The target is proteasome assembly chaperone 3 from the Asgard group, or possibly one domain of it.

Target sequence: MEEPTLNTSLEVDGQKYHITAVFLENAVSIFIYDETPRLGTLAISVPGTDIMQASTLYVTGSSDAHFVRMLGERFATRIRKLVLLSISLKEISNELVMKIMQKTEQLLFEEKNEK

Starting antibody Fv, numbered sequentially along each chain: VH: EVQLLESGGGLVQPGGSLRLSCAASGFTLSDKWMSWVRQAPGKGLELVSDILTLGKTSATYYSDSVKDRFTISRDDSKNTLYLQMNSLRAEDTAVYYCTVELGWIFGYWGQGTLVTVSS VL: DIQLTQSPSSLSASVGDRVTITCRASQSIKRFGKYLYHWYQQKPGKAPKLLIYRASSLQSGVPSRFSGSGSGTDFTLTISSLQPEDFATYYCQHTLYYPYTFGGGTKVEIK

The predicted pose of the binder on its target:
Amino acid sequence: MEEPTLNTSLEVDGQKYHITAVFLENAVSIFIYDETPRLGTLAISVPGTDIMQASTLYVTGSSDAHFVRMLGERFATRIRKLVLLSISLKEISNELVMKIMQKTEQLLFEEKNEK
Amino acid sequence: EVQLLESGGGLVQPGGSLRLSCAASGFTLSDKWMSWVRQAPGKGLELVSDILTLGKTSATYYSDSVKDRFTISRDDSKNTLYLQMNSLRAEDTAVYYCTVELGWIFGYWGQGTLVTVSS
Amino acid sequence: DIQLTQSPSSLSASVGDRVTITCRASQSIKRFGKYLYHWYQQKPGKAPKLLIYRASSLQSGVPSRFSGSGSGTDFTLTISSLQPEDFATYYCQHTLYYPYTFGGGTKVEIK
Repeated sequence: MEEPTLNTSLEVDGQKYHITAVFLENAVSIFIYDETPRLGTLAISVPGTDIMQASTLYVTGSSDAHFVRMLGERFATRIRKLVLLSISLKEISNELVMKIMQKTEQLLFEEKNEK
Repeated sequence: EVQLLESGGGLVQPGGSLRLSCAASGFTLSDKWMSWVRQAPGKGLELVSDILTLGKTSATYYSDSVKDRFTISRDDSKNTLYLQMNSLRAEDTAVYYCTVELGWIFGYWGQGTLVTVSS
Repeated sequence: DIQLTQSPSSLSASVGDRVTITCRASQSIKRFGKYLYHWYQQKPGKAPKLLIYRASSLQSGVPSRFSGSGSGTDFTLTISSLQPEDFATYYCQHTLYYPYTFGGGTKVEIK
């Protein structure tokens, strides 16, 4: 049995960022934070179909909502499951968003189950 | 009907510059992943650059072969994607296609524009 | 980086033949990865055309003689009964994470 929880981190400009993914049969929960584990801006996104774009069923928080919605919908579409995405970052930039996105996608798709 | 039309290709000397355009119709560029993909004569396909709009800003990706020489950008008021190509090299010779994701399906390509870099 | 190896690089076939093209990824990918593999058809002088997305889903307007399958490292495009308009070059692609890469192509020619 694969572990239902995976963790990774990355460092950008001396700052460490953490990514935790919890894999459920029908959904994936993803938590991204920069210091301590903290619930941040939260979005619940479902994948699109062949004729409809992905959508966000619910979003909380005021800061970073646009980024959380966009990333949540991207991840949901790419894995074809409901995604719960929480991002708690002090600052966010285009460079950081791309690095976090890439690291998260590596966590989701890269081989981690050699056993 | 979704259409993408590239323009701006041509013959250029090594070290020169060109700006490619991709005019879109049938959809708007906002909140879309858009890409430039190239194909050298008789060769396969290579992702050159990718862009995602995040509100008023954009996040970008560049392949290592073009990083620091090419710049992807967009003008939403003209519904047009751009690729500024500087310091061109012979190995940049290719047909350049633009592509877009609509409805989470990747599958709309322009017809391509040829860039030839030769002395 | 994930590299995609297509085989064969070329083949000759007659109208009506069953054709199978294979794409192998350089890394084994277990979680959700099949949804990020795609197949394209390209005719000379034309842009690539999406045929199969997410390993096995047919793009709109693509004839049912095209099918895709696979998971992990091995993906297959099958044409069940080759037609004259199917003589083209076929590419697989992954969009798992950057850099997104294409296979080297498989040219299908008239025997």

All structures and effects described here are model predictions, with no experimental test behind them.

## Design 1: light Y53W

Replacing the light framework residue Y53 with tryptophan is predicted to weaken binding. The tyrosine lies against target D50 and hydrogen-bonds to it. Tryptophan is larger and lacks the hydroxyl, which may spoil this pairing, although the variant cannot be docked reliably enough to tell. The starting design remains the template.

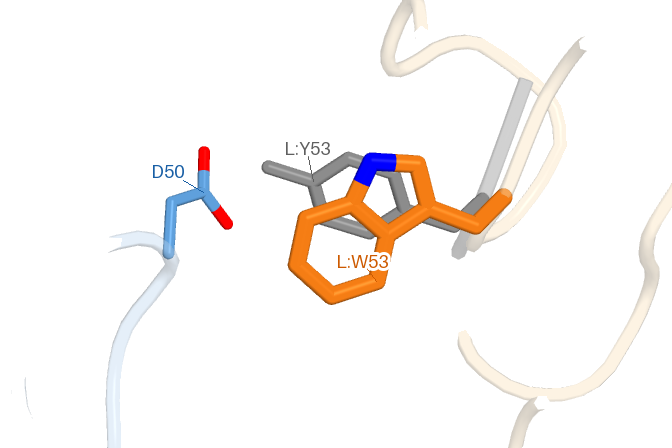
Light Y53W near target D50, with the old side chain in gray, the new one in orange and target residues in blue. Throughout, dashed lines are the polar contacts of just the one model drawn; some don't hold up in repeat predictions, and the text doesn't count them.

## Design 2: heavy W104Q

W104Q, in heavy CDR3, is computed to leave binding about the same. The tryptophan rests on target G48, T49 and T77, whereas glutamine makes no lasting contact. New interactions elsewhere, including a backbone hydrogen bond between light R31 and target F109, may offset the loss. The replacement is not retained.

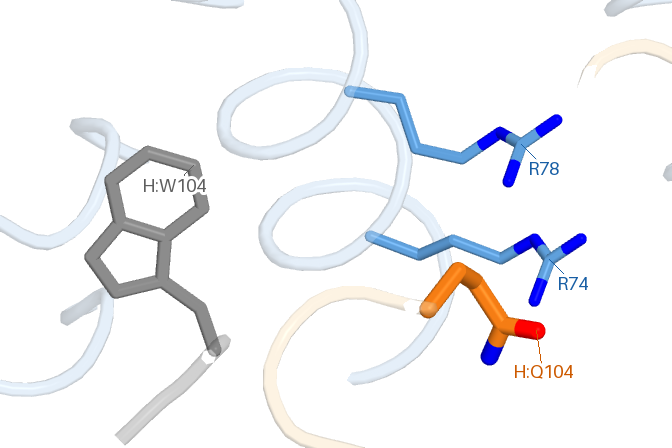
Heavy W104Q with target R74 and R78, the old binder superimposed on the new pose.

## Design 3: heavy D31W

With D31W in heavy CDR1, the antibody is expected to be a much weaker binder. The aspartate only grazes target R69, and the variant's placement is uncertain. Lost charge complementarity or crowding by the indole could be responsible, but so slight a contact does not explain the size of the effect. The template keeps D31.

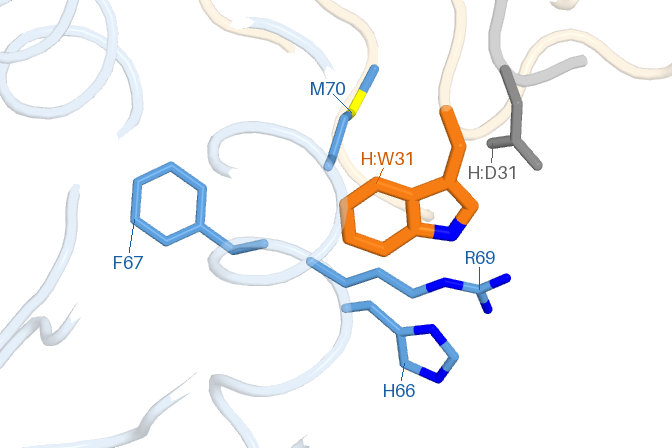
Heavy D31W with target H66, F67, R69 and M70.

## Design 4: heavy G55Q

G55Q, in heavy CDR2, has little predicted effect on binding. Glycine makes no consistent contact, while glutamine reaches target H66. There appears to be room for a side chain here but little to gain from this one, and the template is unchanged.

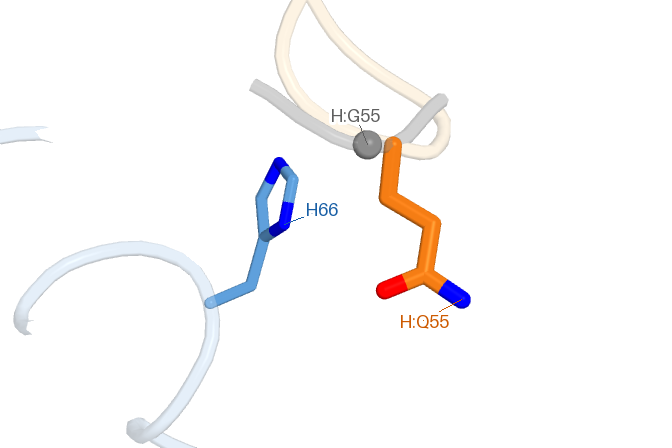
Heavy G55Q beside target H66.

## Design 5: light L36F

The light CDR1 replacement L36F is computed to be favorable. Both residues lie against target R78 and F109, but an aromatic ring probably fits better between an arginine and another phenylalanine. Elsewhere, heavy L54 and T57 gain contact with target H66, while the backbone hydrogen bond from heavy S58 to target N94 is lost. This design becomes the template.

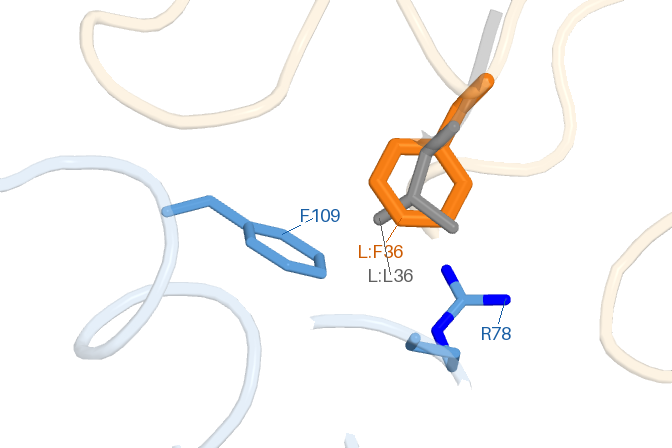
Light L36F with target R78 and F109.

## Design 6: heavy K32Y

K32Y, in heavy CDR1, is predicted to weaken binding greatly. The lysine lies along target Q53, and no dependable binding mode emerges with tyrosine. A rigid ring may not fit where a flexible, charged chain does, though the contacts leave the cause open. K32 is kept.

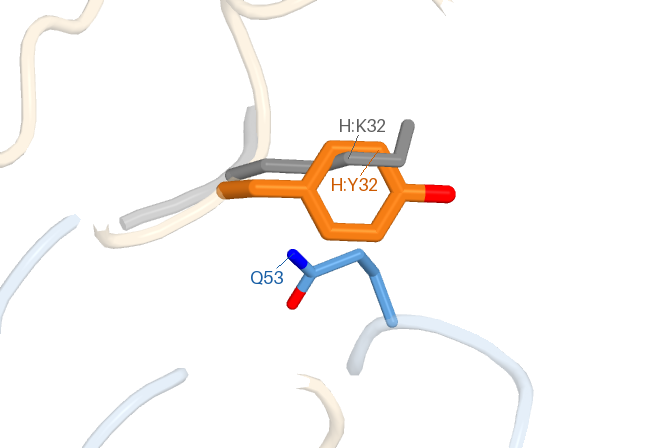
Heavy K32Y beside target Q53.

## Design 7: light T95W

Introducing T95W into light CDR3 is computed to be strongly unfavorable. T95 makes a backbone hydrogen bond with target R78. With tryptophan, the antibody shifts and this position bonds to target Q102 instead, while heavy L54 and W104 lose contact with target H66 and T77, respectively. The indole is probably too bulky for the original arrangement, and it is not adopted.

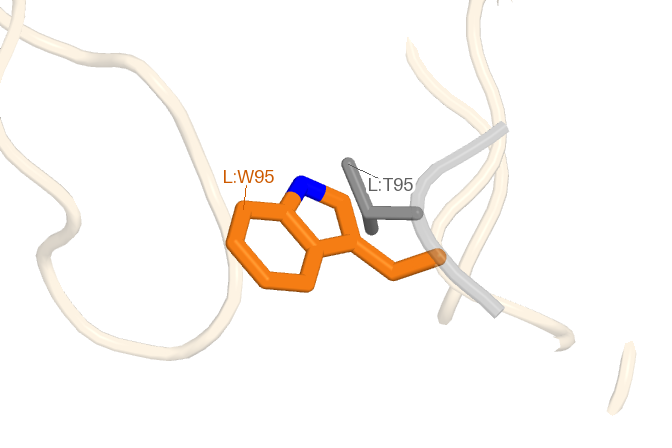
Light T95W, with the old binder superimposed on the new pose and no target residue near enough to draw.

## Design 8: heavy L54Y, heavy T57S and light Y97L

Combining L54Y and T57S in heavy CDR2 with Y97L in light CDR3 is expected to give a stronger binder. Heavy Y54 keeps the leucine's contacts with target H66 and M70, trades R69 for F67, and adds a hydrogen bond to N94. The smaller heavy S57 only brushes target F67 and N94, whereas threonine lay against H66, F67 and M70. Light L97 gives up the tyrosine's hydrogen bond to target E110 but stays against E105, Q106 and F109 and reaches E111.

Heavy S58 also regains its backbone bond to target N94 as heavy T60 loses its bonds there. The benefit cannot be assigned to any one replacement, and all three enter the template.

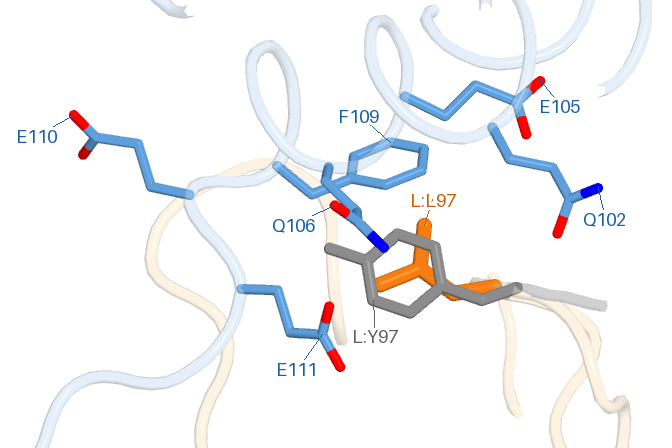
Light Y97L with target Q102, E105, Q106, F109, E110 and E111.

## Design 9: light Y98A

Y98A, in light CDR3, is predicted to weaken binding sharply. The tyrosine covers target M101 and Q102, while alanine hardly reaches Q102. Removing the ring likely leaves this helical surface poorly covered, and a new salt bridge from heavy E101 to target R74 does not make up the difference. The template keeps Y98.

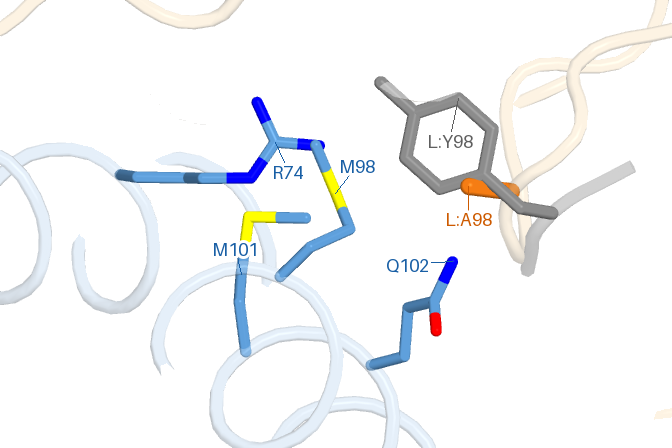
Light Y98A with target R74, M98, M101 and Q102.

## Design 10: heavy A59L

A59L, in heavy CDR2, is predicted to strengthen binding. Alanine touches only target M98, whereas leucine extends across F67, M70, V97 and M98, plausibly burying more of this hydrophobic patch. Nearby, heavy Y54 leaves target F67 and forms hydrogen bonds with H66 and R69. This design is the new template.

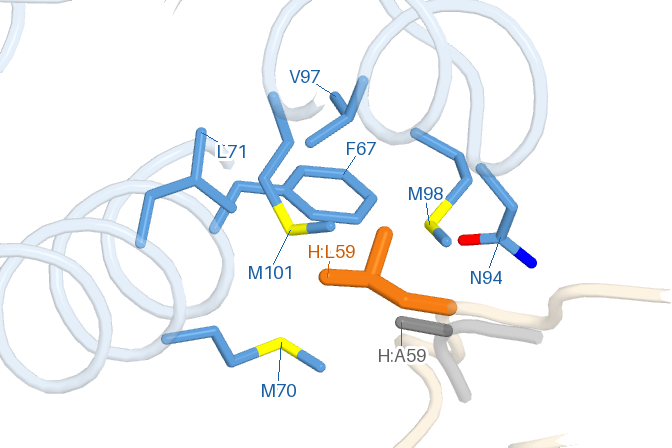
Heavy A59L among target F67, M70, L71, N94, V97, M98 and M101.

## Design 11: light L96D

The light CDR3 replacement L96D is expected to make a far weaker binder. Aspartate preserves the backbone hydrogen bond to target R78 and adds a salt bridge with it, but loses the leucine's contact with F109. The antibody also shifts, breaking the bonds from heavy Y54 to target H66 and R69. Nonpolar contact seems to matter more here than a charge pair, and L96 stays.

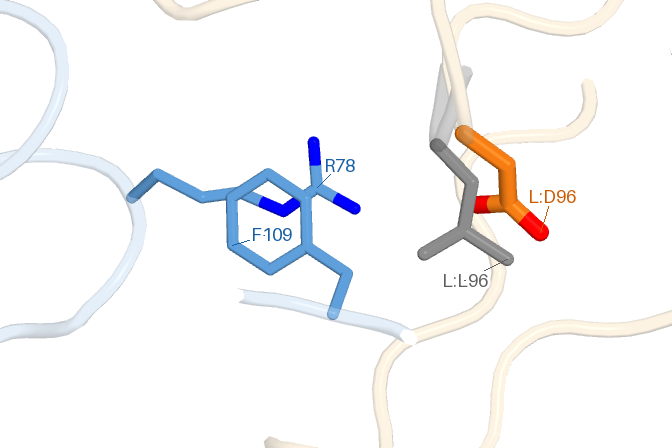
Light L96D with target R78 and F109.

## Design 12: heavy G55F

Predicted binding is essentially unchanged by G55F in heavy CDR2. Phenylalanine leans on target H66, which glycine scarcely reaches in this template, but the adjacent heavy Y54 loses its hydrogen bonds to H66 and R69. As with glutamine, touching H66 from this position brings no net benefit, so glycine remains.

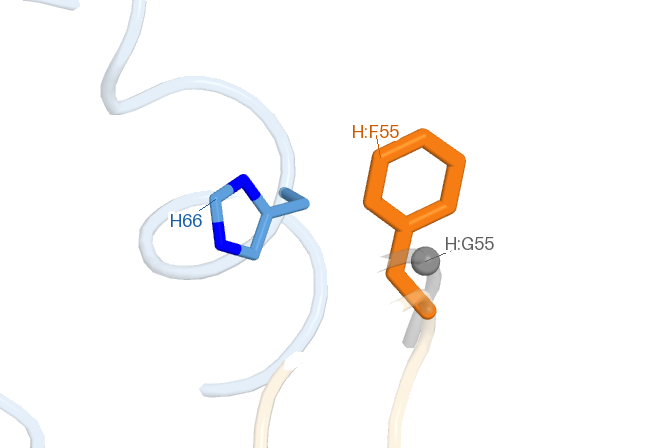
Heavy G55F beside target H66.

## Design 13: light L97R

L97R, in light CDR3, is computed to be roughly neutral. Arginine forms a salt bridge with target E110 but gives up the leucine's contacts with E105, Q106, F109 and E111. Light K30 also loses its backbone bond to target F109. The gain and losses may cancel, and the template keeps L97.

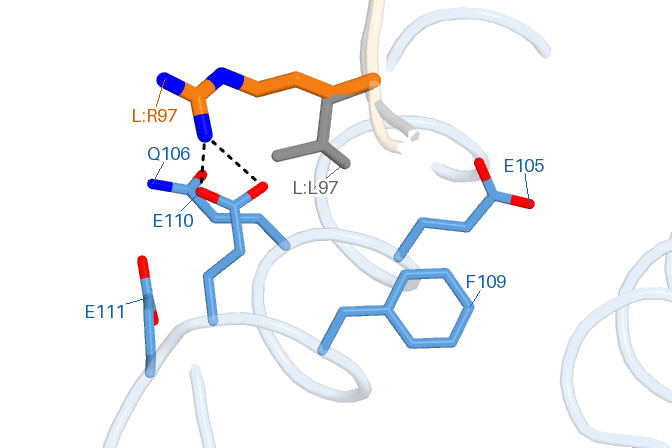
Light L97R with target E105, Q106, F109, E110 and E111.

## Design 14: light T95Q

With T95Q in light CDR3, binding is expected to be similar to that of the template. The hydrogen bond to target R78 persists, as suits an interaction made through the backbone. The position appears to accommodate a flexible polar chain, though not the bulk of tryptophan. The replacement is not carried forward.

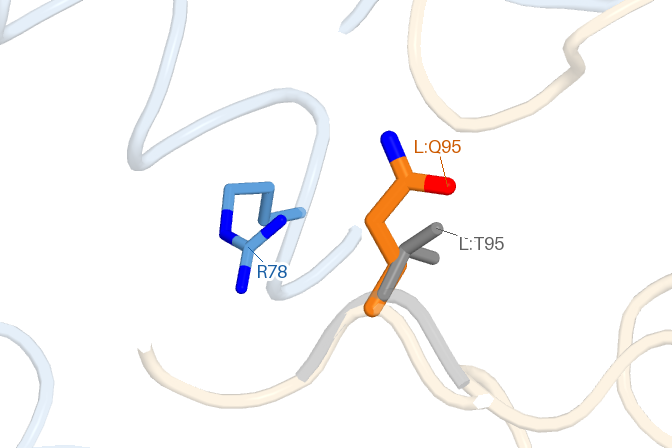
Light T95Q beside target R78.

## Design 15: light Y98W

Y98W, in light CDR3, is computed to be highly unfavorable. In this template the tyrosine sits against target M98 and Q102, and the tryptophan variant has no well-defined placement. Since alanine also fares poorly, the site probably needs a side chain close to tyrosine in size and shape. The template is unchanged.

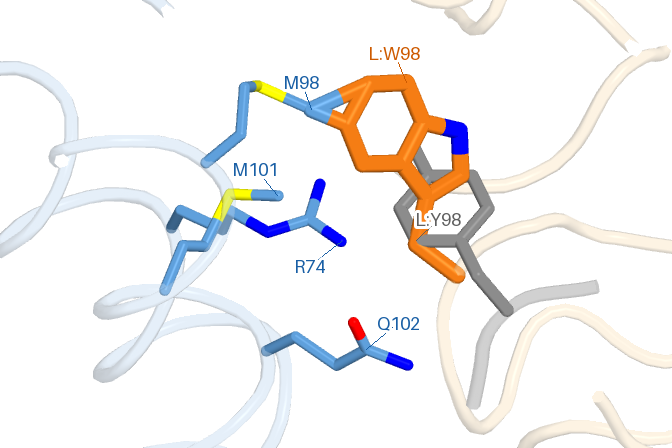
Light Y98W with target R74, M98, M101 and Q102.

## Final design and preferences of the target

Design 10 is the best overall, carrying heavy L54Y, T57S and A59L with light L36F and Y97L. Its interface is modelled with confidence, and it is expected to be a much stronger binder than the starting antibody.

Final sequence: VH: EVQLLESGGGLVQPGGSLRLSCAASGFTLSDKWMSWVRQAPGKGLELVSDILTYGKSSLTYYSDSVKDRFTISRDDSKNTLYLQMNSLRAEDTAVYYCTVELGWIFGYWGQGTLVTVSS VL: DIQLTQSPSSLSASVGDRVTITCRASQSIKRFGKYFYHWYQQKPGKAPKLLIYRASSLQSGVPSRFSGSGSGTDFTLTISSLQPEDFATYYCQHTLLYPYTFGGGTKVEIK

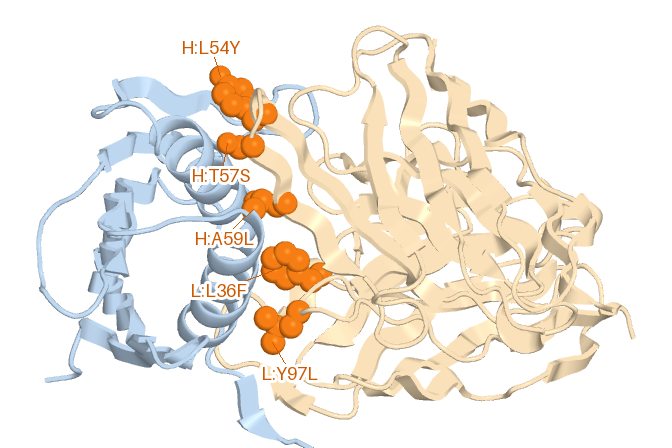
The final complex, with the target in pale blue, the binder in pale orange and side chains that differ from the start as orange spheres.

The predictions favor well-fitted hydrophobic side chains on two helical patches. At target F67, M70, V97 and M98, leucine is preferred to alanine at heavy 59, with heavy W33 and L52 nearby and heavy Y54 bonding to H66 and R69. At target R78 and F109, they favor phenylalanine at light 36 and leucine at light 96, with light F32 also against F109. Light 98 is best left as tyrosine, facing target M98 and Q102.

Polar contacts complete the modelled interface: light Y53 bonds to target D50, light Y100 to R74, and the backbone of light 95 and 96 to R78. Heavy 55, heavy 104 and light 97 tolerate the alternatives tried, as light 95 does glutamine, without net gain. The predictions argue against tryptophan at heavy 31 or light 53, 95 and 98, tyrosine at heavy 32, alanine at light 98, and trading the nonpolar contact of light 96 for a salt bridge.